User: How can a nanobody grip a site where exposed strand edges and greasy side chains lie among charged helix residues? The target is a bacterial ABM domain-containing protein.

Target: MSNPLNEVAYCVEYFYAKPGFRDQLVQSLLKLVEPTRAEPGCLQYDLLQDQKDENLIILLVKFKNIELMNKHEHQAFVKAFAENEMKKYCEKLIWNDALGISK

Starting nanobody: EVQLVESGGGLVQAGDSLRLSCTASGRIHSFAVVAWFRQAPGKEREFVSVIMSGVGIRDYADSVRGRFSISADSAKNTVYLQMNSLKPEDTAVYYCAVSRSFDPALLRRREFYDHWGQGTQVTVSS

A model of the two together, with the target as the first chain:
Amino acid sequence: MSNPLNEVAYCVEYFYAKPGFRDQLVQSLLKLVEPTRAEPGCLQYDLLQDQKDENLIILLVKFKNIELMNKHEHQAFVKAFAENEMKKYCEKLIWNDALGISK
Amino acid sequence: EVQLVESGGGLVQAGDSLRLSCTASGRIHSFAVVAWFRQAPGKEREFVSVIMSGVGIRDYADSVRGRFSISADSAKNTVYLQMNSLKPEDTAVYYCAVSRSFDPALLRRREFYDHWGQGTQVTVSS
């Protein structure tokens, strides 16, 4: 395997909204999109609606490397989302870190 | 892969305090849930405390509430357990653990946690 510190870092995040709070969760997550896409390390940051579960919102994240992804996750605006909105609107969150295997 | 290293254990007398540290190597998601569990000889590993540092959520087992406090220093990638007014029944190996998911219904369950440290011994004499 290549050195993972230099490899593109992927994360797929599954946000499950609390019943009745889907719209608030989406609006909160949308606030993260443009600031994240403006980060030099960000290669992809897409917010998606699951087609079957209206309360499941999916976030596709891709950064130039794991160091830049970690730096993003410690940005003040990301911490603000976690502290102010996630516990109000999100029932649970699951994430998968991944490495690319197709080129 | 995340590796967790606990430290700060030792032998103390009842009424003393100890501060345990759990330092992680590798990536921990900003929403990760970090917990302390403990295991006394002949007993099952039991929940002690949990923090989700990104949301400021803290919880404690009833047996330690008011005596123990959990905190985090994200700059050092470290979670602390301050243990005050220690009692002989607090004697155990203390483990930190981290989950790659957030689910408030499961925070006290040892099966929820994917990665565990090696443990640090705390012994409280009468």

Advisor: It has to cover nonpolar surface while giving buried polar groups partners. Every structure and outcome here comes from computation, with no affinity measured. Numbering runs sequentially along each chain, not by an antibody scheme. Mutations are always in the binder, and the residues they touch are the target's.

User: What about V55I with F102L? In CDR2, V55 rests on A82; in CDR3, F102 contacts M86 and pairs backbones with L93.

Advisor: Predicted affinity is essentially unchanged, so the start remains the reference. I55 shifts to K87. L102 gives up the packing but keeps the backbone hydrogen bond, which needs no ring.

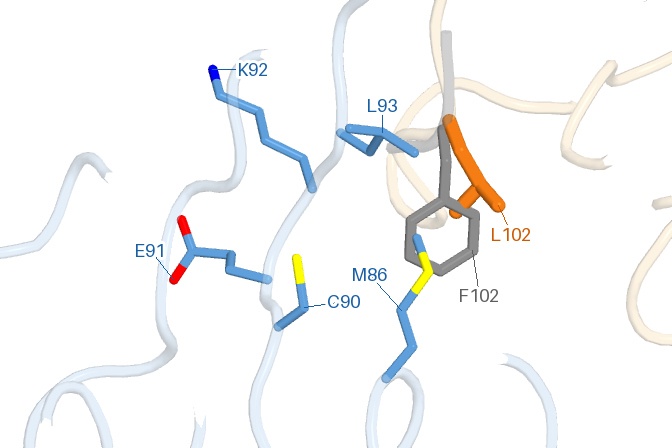
F102L near target M86 and L93, with the old side chain gray, the new one orange and target residues blue. Here and below, any dashes link polar atoms that lie close in one sampled model; some don't hold up in repeat predictions, and the text doesn't count them.

User: And F31A? This CDR1 ring lies against F81, A82, M86, L93 and W95.

Advisor: Predicted affinity is higher, and this variant becomes the reference. A31 touches only M86, while binder H29 packs closer to target E13. Despite its contacts, the ring may have crowded the site.

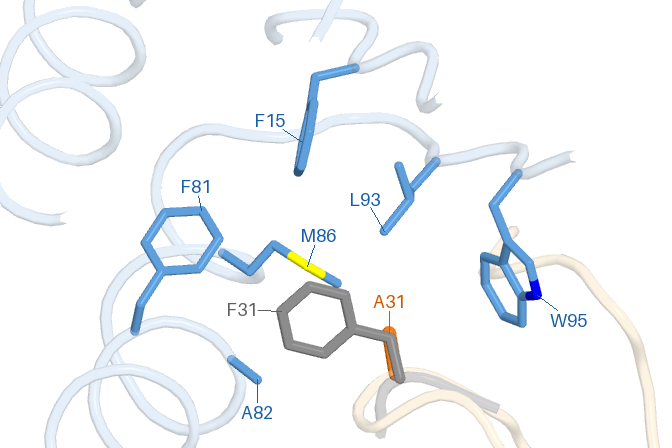
F31A beside target F81, M86, L93 and W95.

User: Next come G54S, F102L and P104F. G54 grazes E83, F102 lies on M86, K92 and L93, and P104 brushes E91.

Advisor: The trio is predicted to stabilize the complex and is carried forward. S54 skims K79, and L102 retains M86 and its bond to L93. F104 covers K87 and pairs backbones with E91. Longer pairing along the strand plausibly helps, though no mutation is isolated.

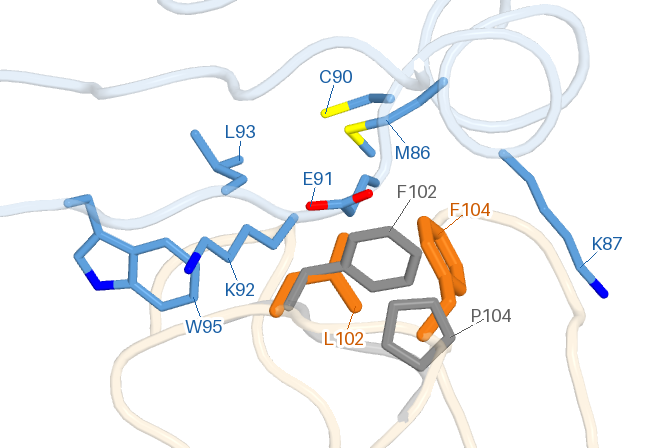
F102L and P104F along target M86, K87, E91 and L93.

User: What of H29Y with S101G? H29 hydrogen-bonds to E13 and touches W95; S101 sits against I94.

Advisor: They come out far behind in the prediction. No reliable pose emerges, so new contacts are unknown. Tyrosine may not fit the histidine's place, or glycine may loosen CDR3.

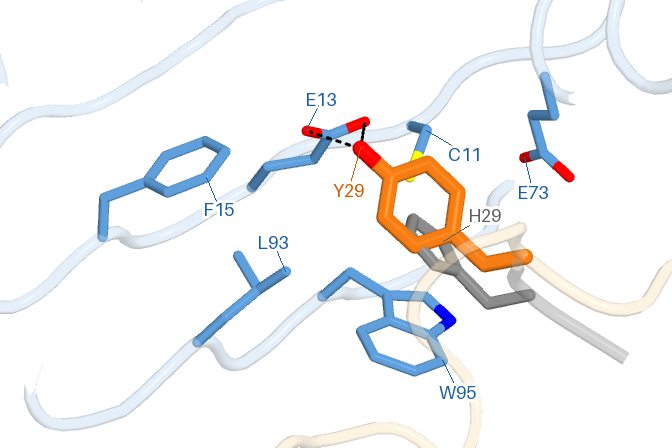
H29Y near target E13, E73 and W95.

User: How about S30R and V55I? S30 contacts E73, including through its backbone, and V55 now touches A82 and E83.

Advisor: The pair is expected to reduce affinity. R30 adds salt bridges to E13 and E73, while I55 keeps the same neighbors. Perhaps the bridges don't repay the cost of stripping water from those charges.

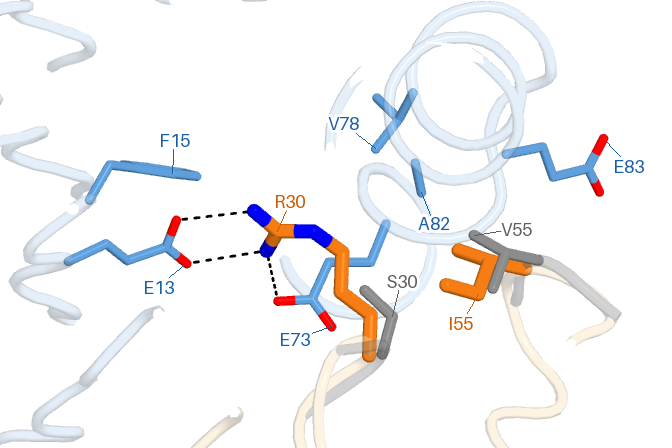
S30R and V55I with target E13, E73, A82 and E83.

User: Consider V33P and R100K. V33 has no lasting contact, and R100 only grazes W95.

Advisor: This variant comes out ahead in the prediction and is the new reference. K100 makes a backbone hydrogen bond to W95, while P33 stays off the target. Proline may stiffen CDR1, but the two effects can't be separated.

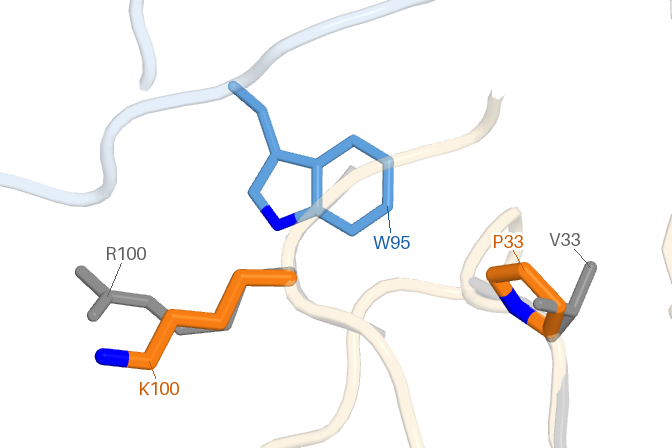
R100K and V33P with target W95.

User: What about S30H, D103L and F104L? S30 holds E73, D103 lies against K92, and F104 contacts K87 and E91.

Advisor: Predicted affinity is much lower. H30 and L103 keep their partners, but L104 disengages, losing the backbone bond to E91. Removing the negative charge beside K92 may add to the cost.

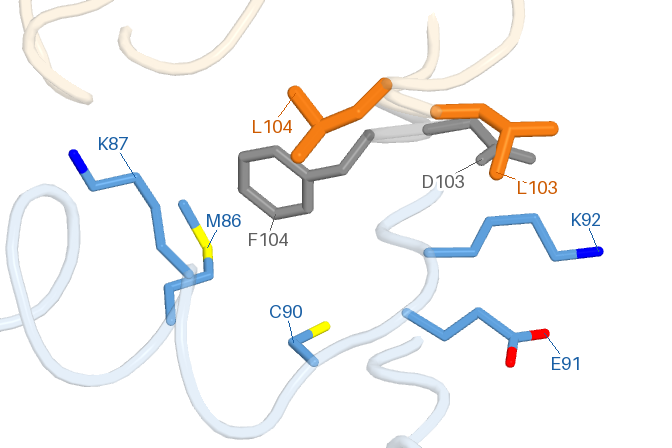
F104L and D103L near target K87, E91 and K92.

User: And H29W with S54E? H29 bonds to E13 and touches W95; S54 skims K79, A82 and E83.

Advisor: They are predicted to destabilize the complex severely. W29 spreads over E13, E73, L93 and W95, but hydrogen-bonds to E73 in place of E13. E54 reaches K79 and the backbone of E83, while binder K100 loses its bond to W95. The extra bulk may displace the loops.

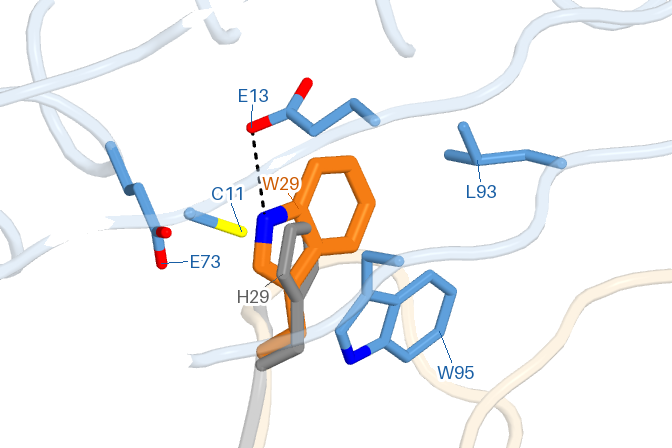
H29W among target E13, E73, L93 and W95.

User: Take V55W and S99V. V55 rests on A82, and S99 brushes W95.

Advisor: The combination is predicted to be harmful. W55 covers K79, A82 and M86, but V99 leaves the target, and binder R27 and K100 lose contacts. A large ring against this helix may shift the whole nanobody.

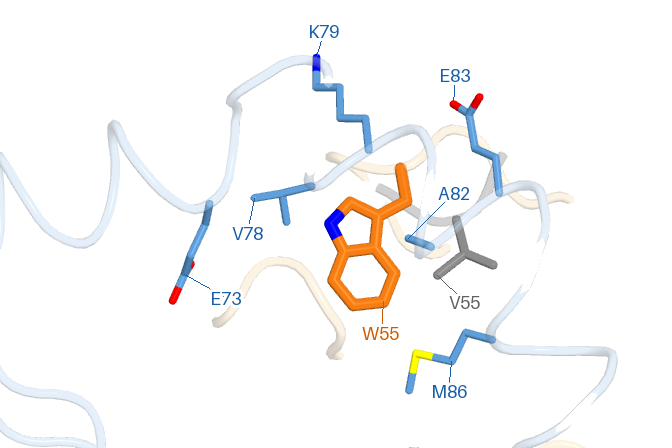
V55W against target K79, A82 and M86.

User: What happens with V55I, S101A and F104L? The old residues touch A82, I94, and K87 with E91, respectively.

Advisor: Predicted affinity is lower. I55 adds M86 and A101 retains I94, but L104 makes only glancing contacts. The bond to E91 vanishes again with leucine, suggesting that the ring holds this backbone in place.

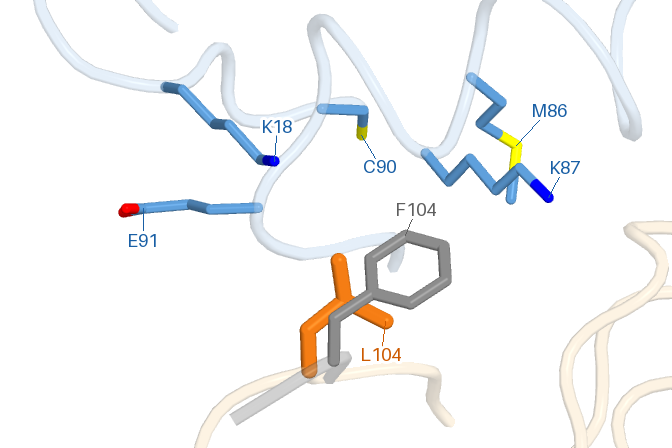
F104L near target K87, C90 and E91.

User: How do R27K, S30A and S99N fare? R27 touches I66, hydrogen-bonds to N70 and forms salt bridges with E73 and D97. S30 holds E73, and S99 grazes W95.

Advisor: They fall behind in the prediction. A30 and N99 preserve the old contacts, whereas K27 merely brushes N70. Lysine keeps the charge but probably can't bridge several partners as arginine's broad guanidinium does.

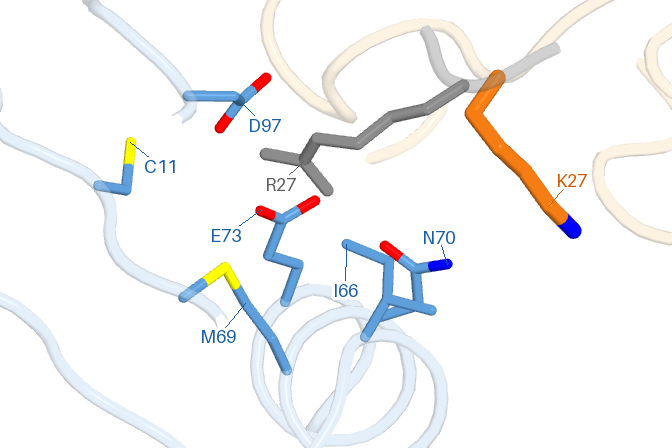
R27K near target I66, N70, E73 and D97.

User: What about M52V and L106K? Neither old residue steadily touches the target.

Advisor: They are expected to enhance affinity, and both join the reference. The new side chains also stay clear. Elsewhere, binder A31 gains target W95, F104 gains C90, and framework S74 meets target H74. The effect seems indirect, and the contacts don't reveal its cause.

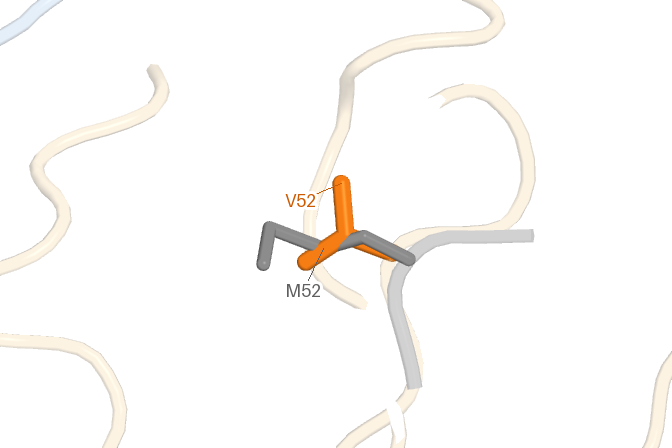
M52V, with no target residue close enough to draw.

User: And I57L with R58T? I57 just reaches K87, and R58 has no regular partner.

Advisor: The pair is predicted to be harmless but no improvement, so the reference stands. L57 settles on K87, T58 stays clear, and binder F104 loses C90, possibly an even trade.

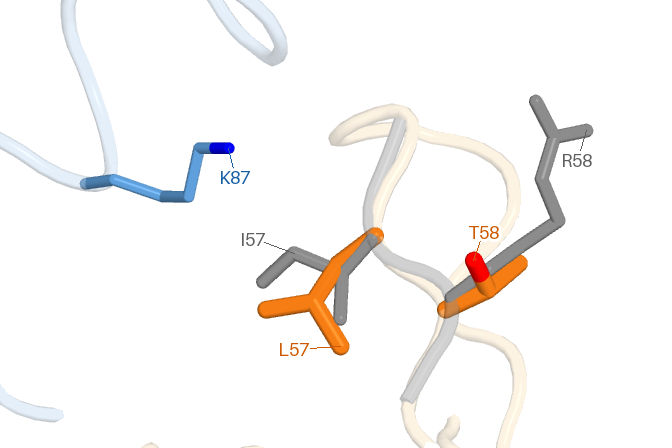
I57L and R58T near target K87.

User: What does L102V do alone? L102 pairs backbones with L93.

Advisor: It is expected to reduce affinity. V102 keeps that bond and even packs against L93, so the contacts don't explain the loss. Branching next to the backbone may suit this spot less than leucine or phenylalanine does.

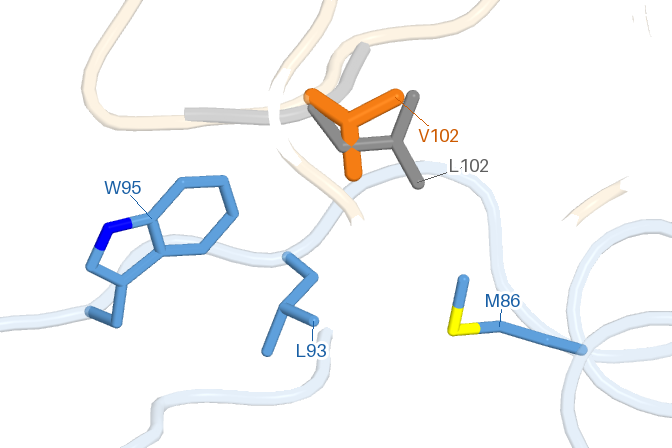
L102V beside target M86, L93 and W95.

User: Now A32W, P33M and V55F. A32 touches W95, P33 has no steady partner, and V55 rests on A82.

Advisor: Predicted affinity is far lower. W32 stays on W95, M33 remains free, and F55 adds M86. However, binder R27 loses its packing on D97, and H29 and S30 lose their bonds to E13 and E73. Added bulk probably pries CDR1 out of position.

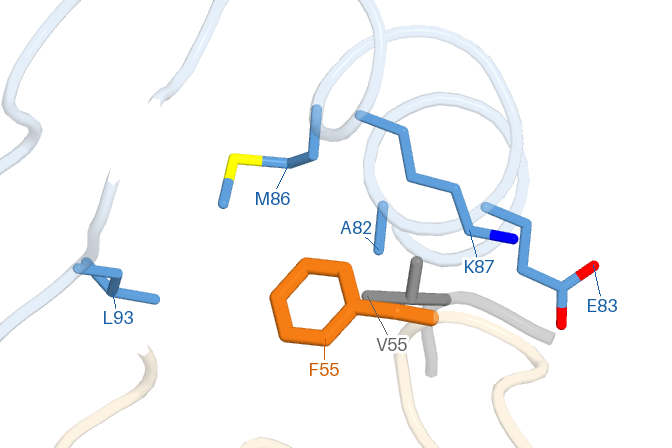
V55F near target A82, E83 and M86.

User: What about A31I by itself? A31 lies against W95.

Advisor: It is predicted to destabilize the complex. I31 adds L93, but binder R27 loses its packing on D97 and binder S74 leaves target H74. As with phenylalanine, a larger side chain here seems to hinder the overall fit.

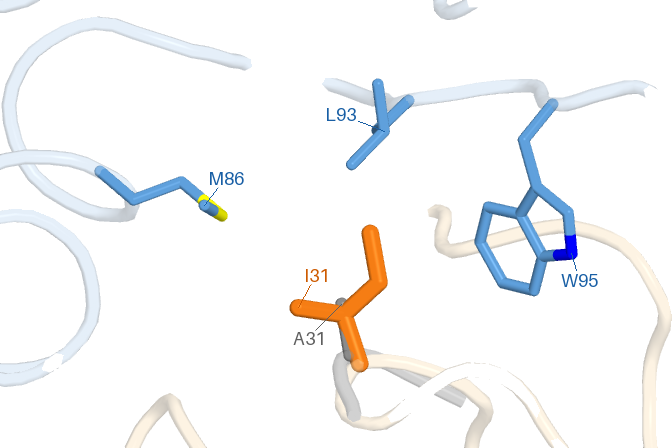
A31I beside target M86, L93 and W95.

User: And S30D, A32F and S101G? The old residues contact E73, W95 and I94, respectively.

Advisor: This variant comes out far behind in the prediction. D30 abandons E73 for a hydrogen bond to H74, F32 stays on W95, and G101 leaves I94. Binder H29 also loses its bond to E13. Repulsion from E73, crowding and a looser CDR3 could each contribute.

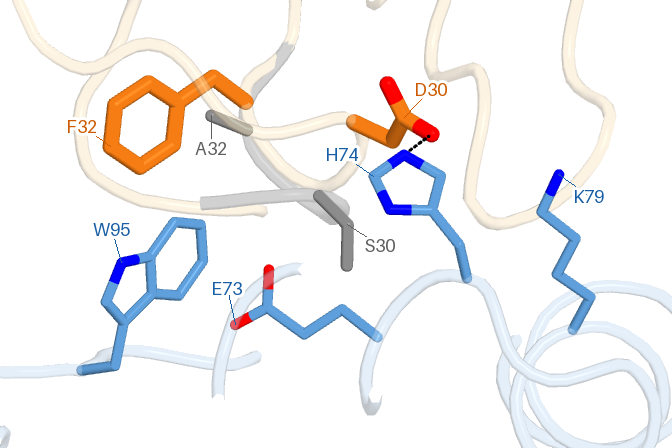
S30D and A32F near target E73, H74 and W95.

User: How about S99A? S99 only grazes W95.

Advisor: Predicted affinity holds about level, and the reference keeps serine. A99 grazes W95 too, so the hydroxyl appears dispensable.

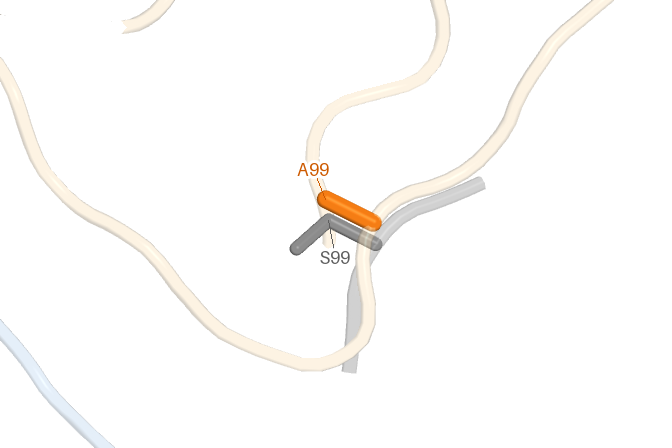
S99A, with no target residue near enough to show.

User: What of R27S with A31G? R27 engages I66, N70, E73 and D97, while A31 touches W95.

Advisor: The pair is predicted to be harmful. S27 loses those partners, G31 scarcely reaches W95, and binder S30 lets go of E73. Losing the arginine's anchoring is a likely cause, though glycine may contribute.

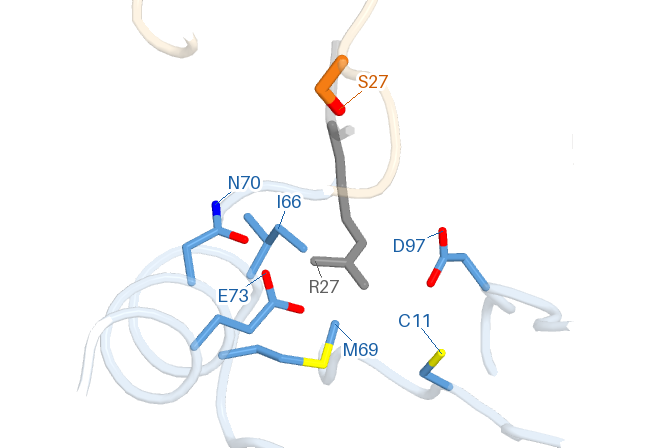
R27S near target I66, N70, E73 and D97.

User: Which design is best overall, and what does this target want?

Advisor: The best carries F31A, V33P, M52V, G54S, R100K, F102L, P104F and L106K. Its predicted affinity is far higher than the start's, and its interface is confidently modelled.

Final nanobody: EVQLVESGGGLVQAGDSLRLSCTASGRIHSAAPVAWFRQAPGKEREFVSVIVSSVGIRDYADSVRGRFSISADSAKNTVYLQMNSLKPEDTAVYYCAVSKSLDFAKLRRREFYDHWGQGTQVTVSS

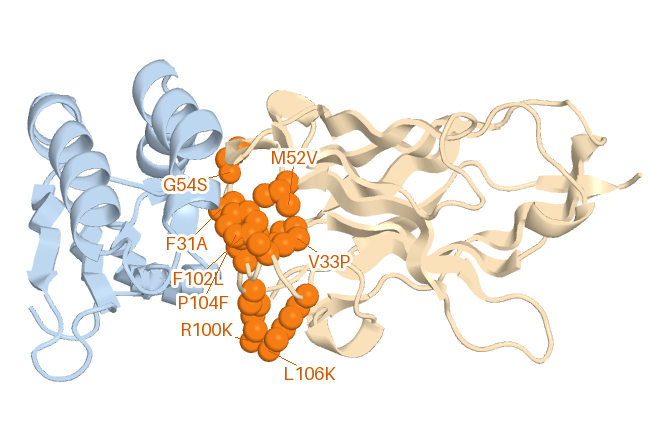
The final complex, with the target pale blue, the binder pale orange and side chains that differ from the start as orange spheres.

The predictions favor a polar anchor in CDR1: arginine at 27 for target N70, E73 and D97, histidine at 29 for E13, and serine at 30 with its backbone bonded to E73. Beside target W95, they favor alanine at binder positions 31 and 32, and valine at 55 suffices against A82.

In CDR3, they favor backbone pairing with the target's strand, through leucine at 102 opposite L93 and phenylalanine at 104 opposite E91. Between these, aspartate at 103 lies against K92, while serine at 101 meets I94.

They disfavor isoleucine or phenylalanine at 31 and valine at 102. On weaker evidence, because those mutations come in combinations, avoid large rings at 29, 32 and 55, charges at 30, glycine at 101, leucine at 104 and replacing R27. Extra contacts seem worthwhile only when the polar anchor and strand pairing stay intact.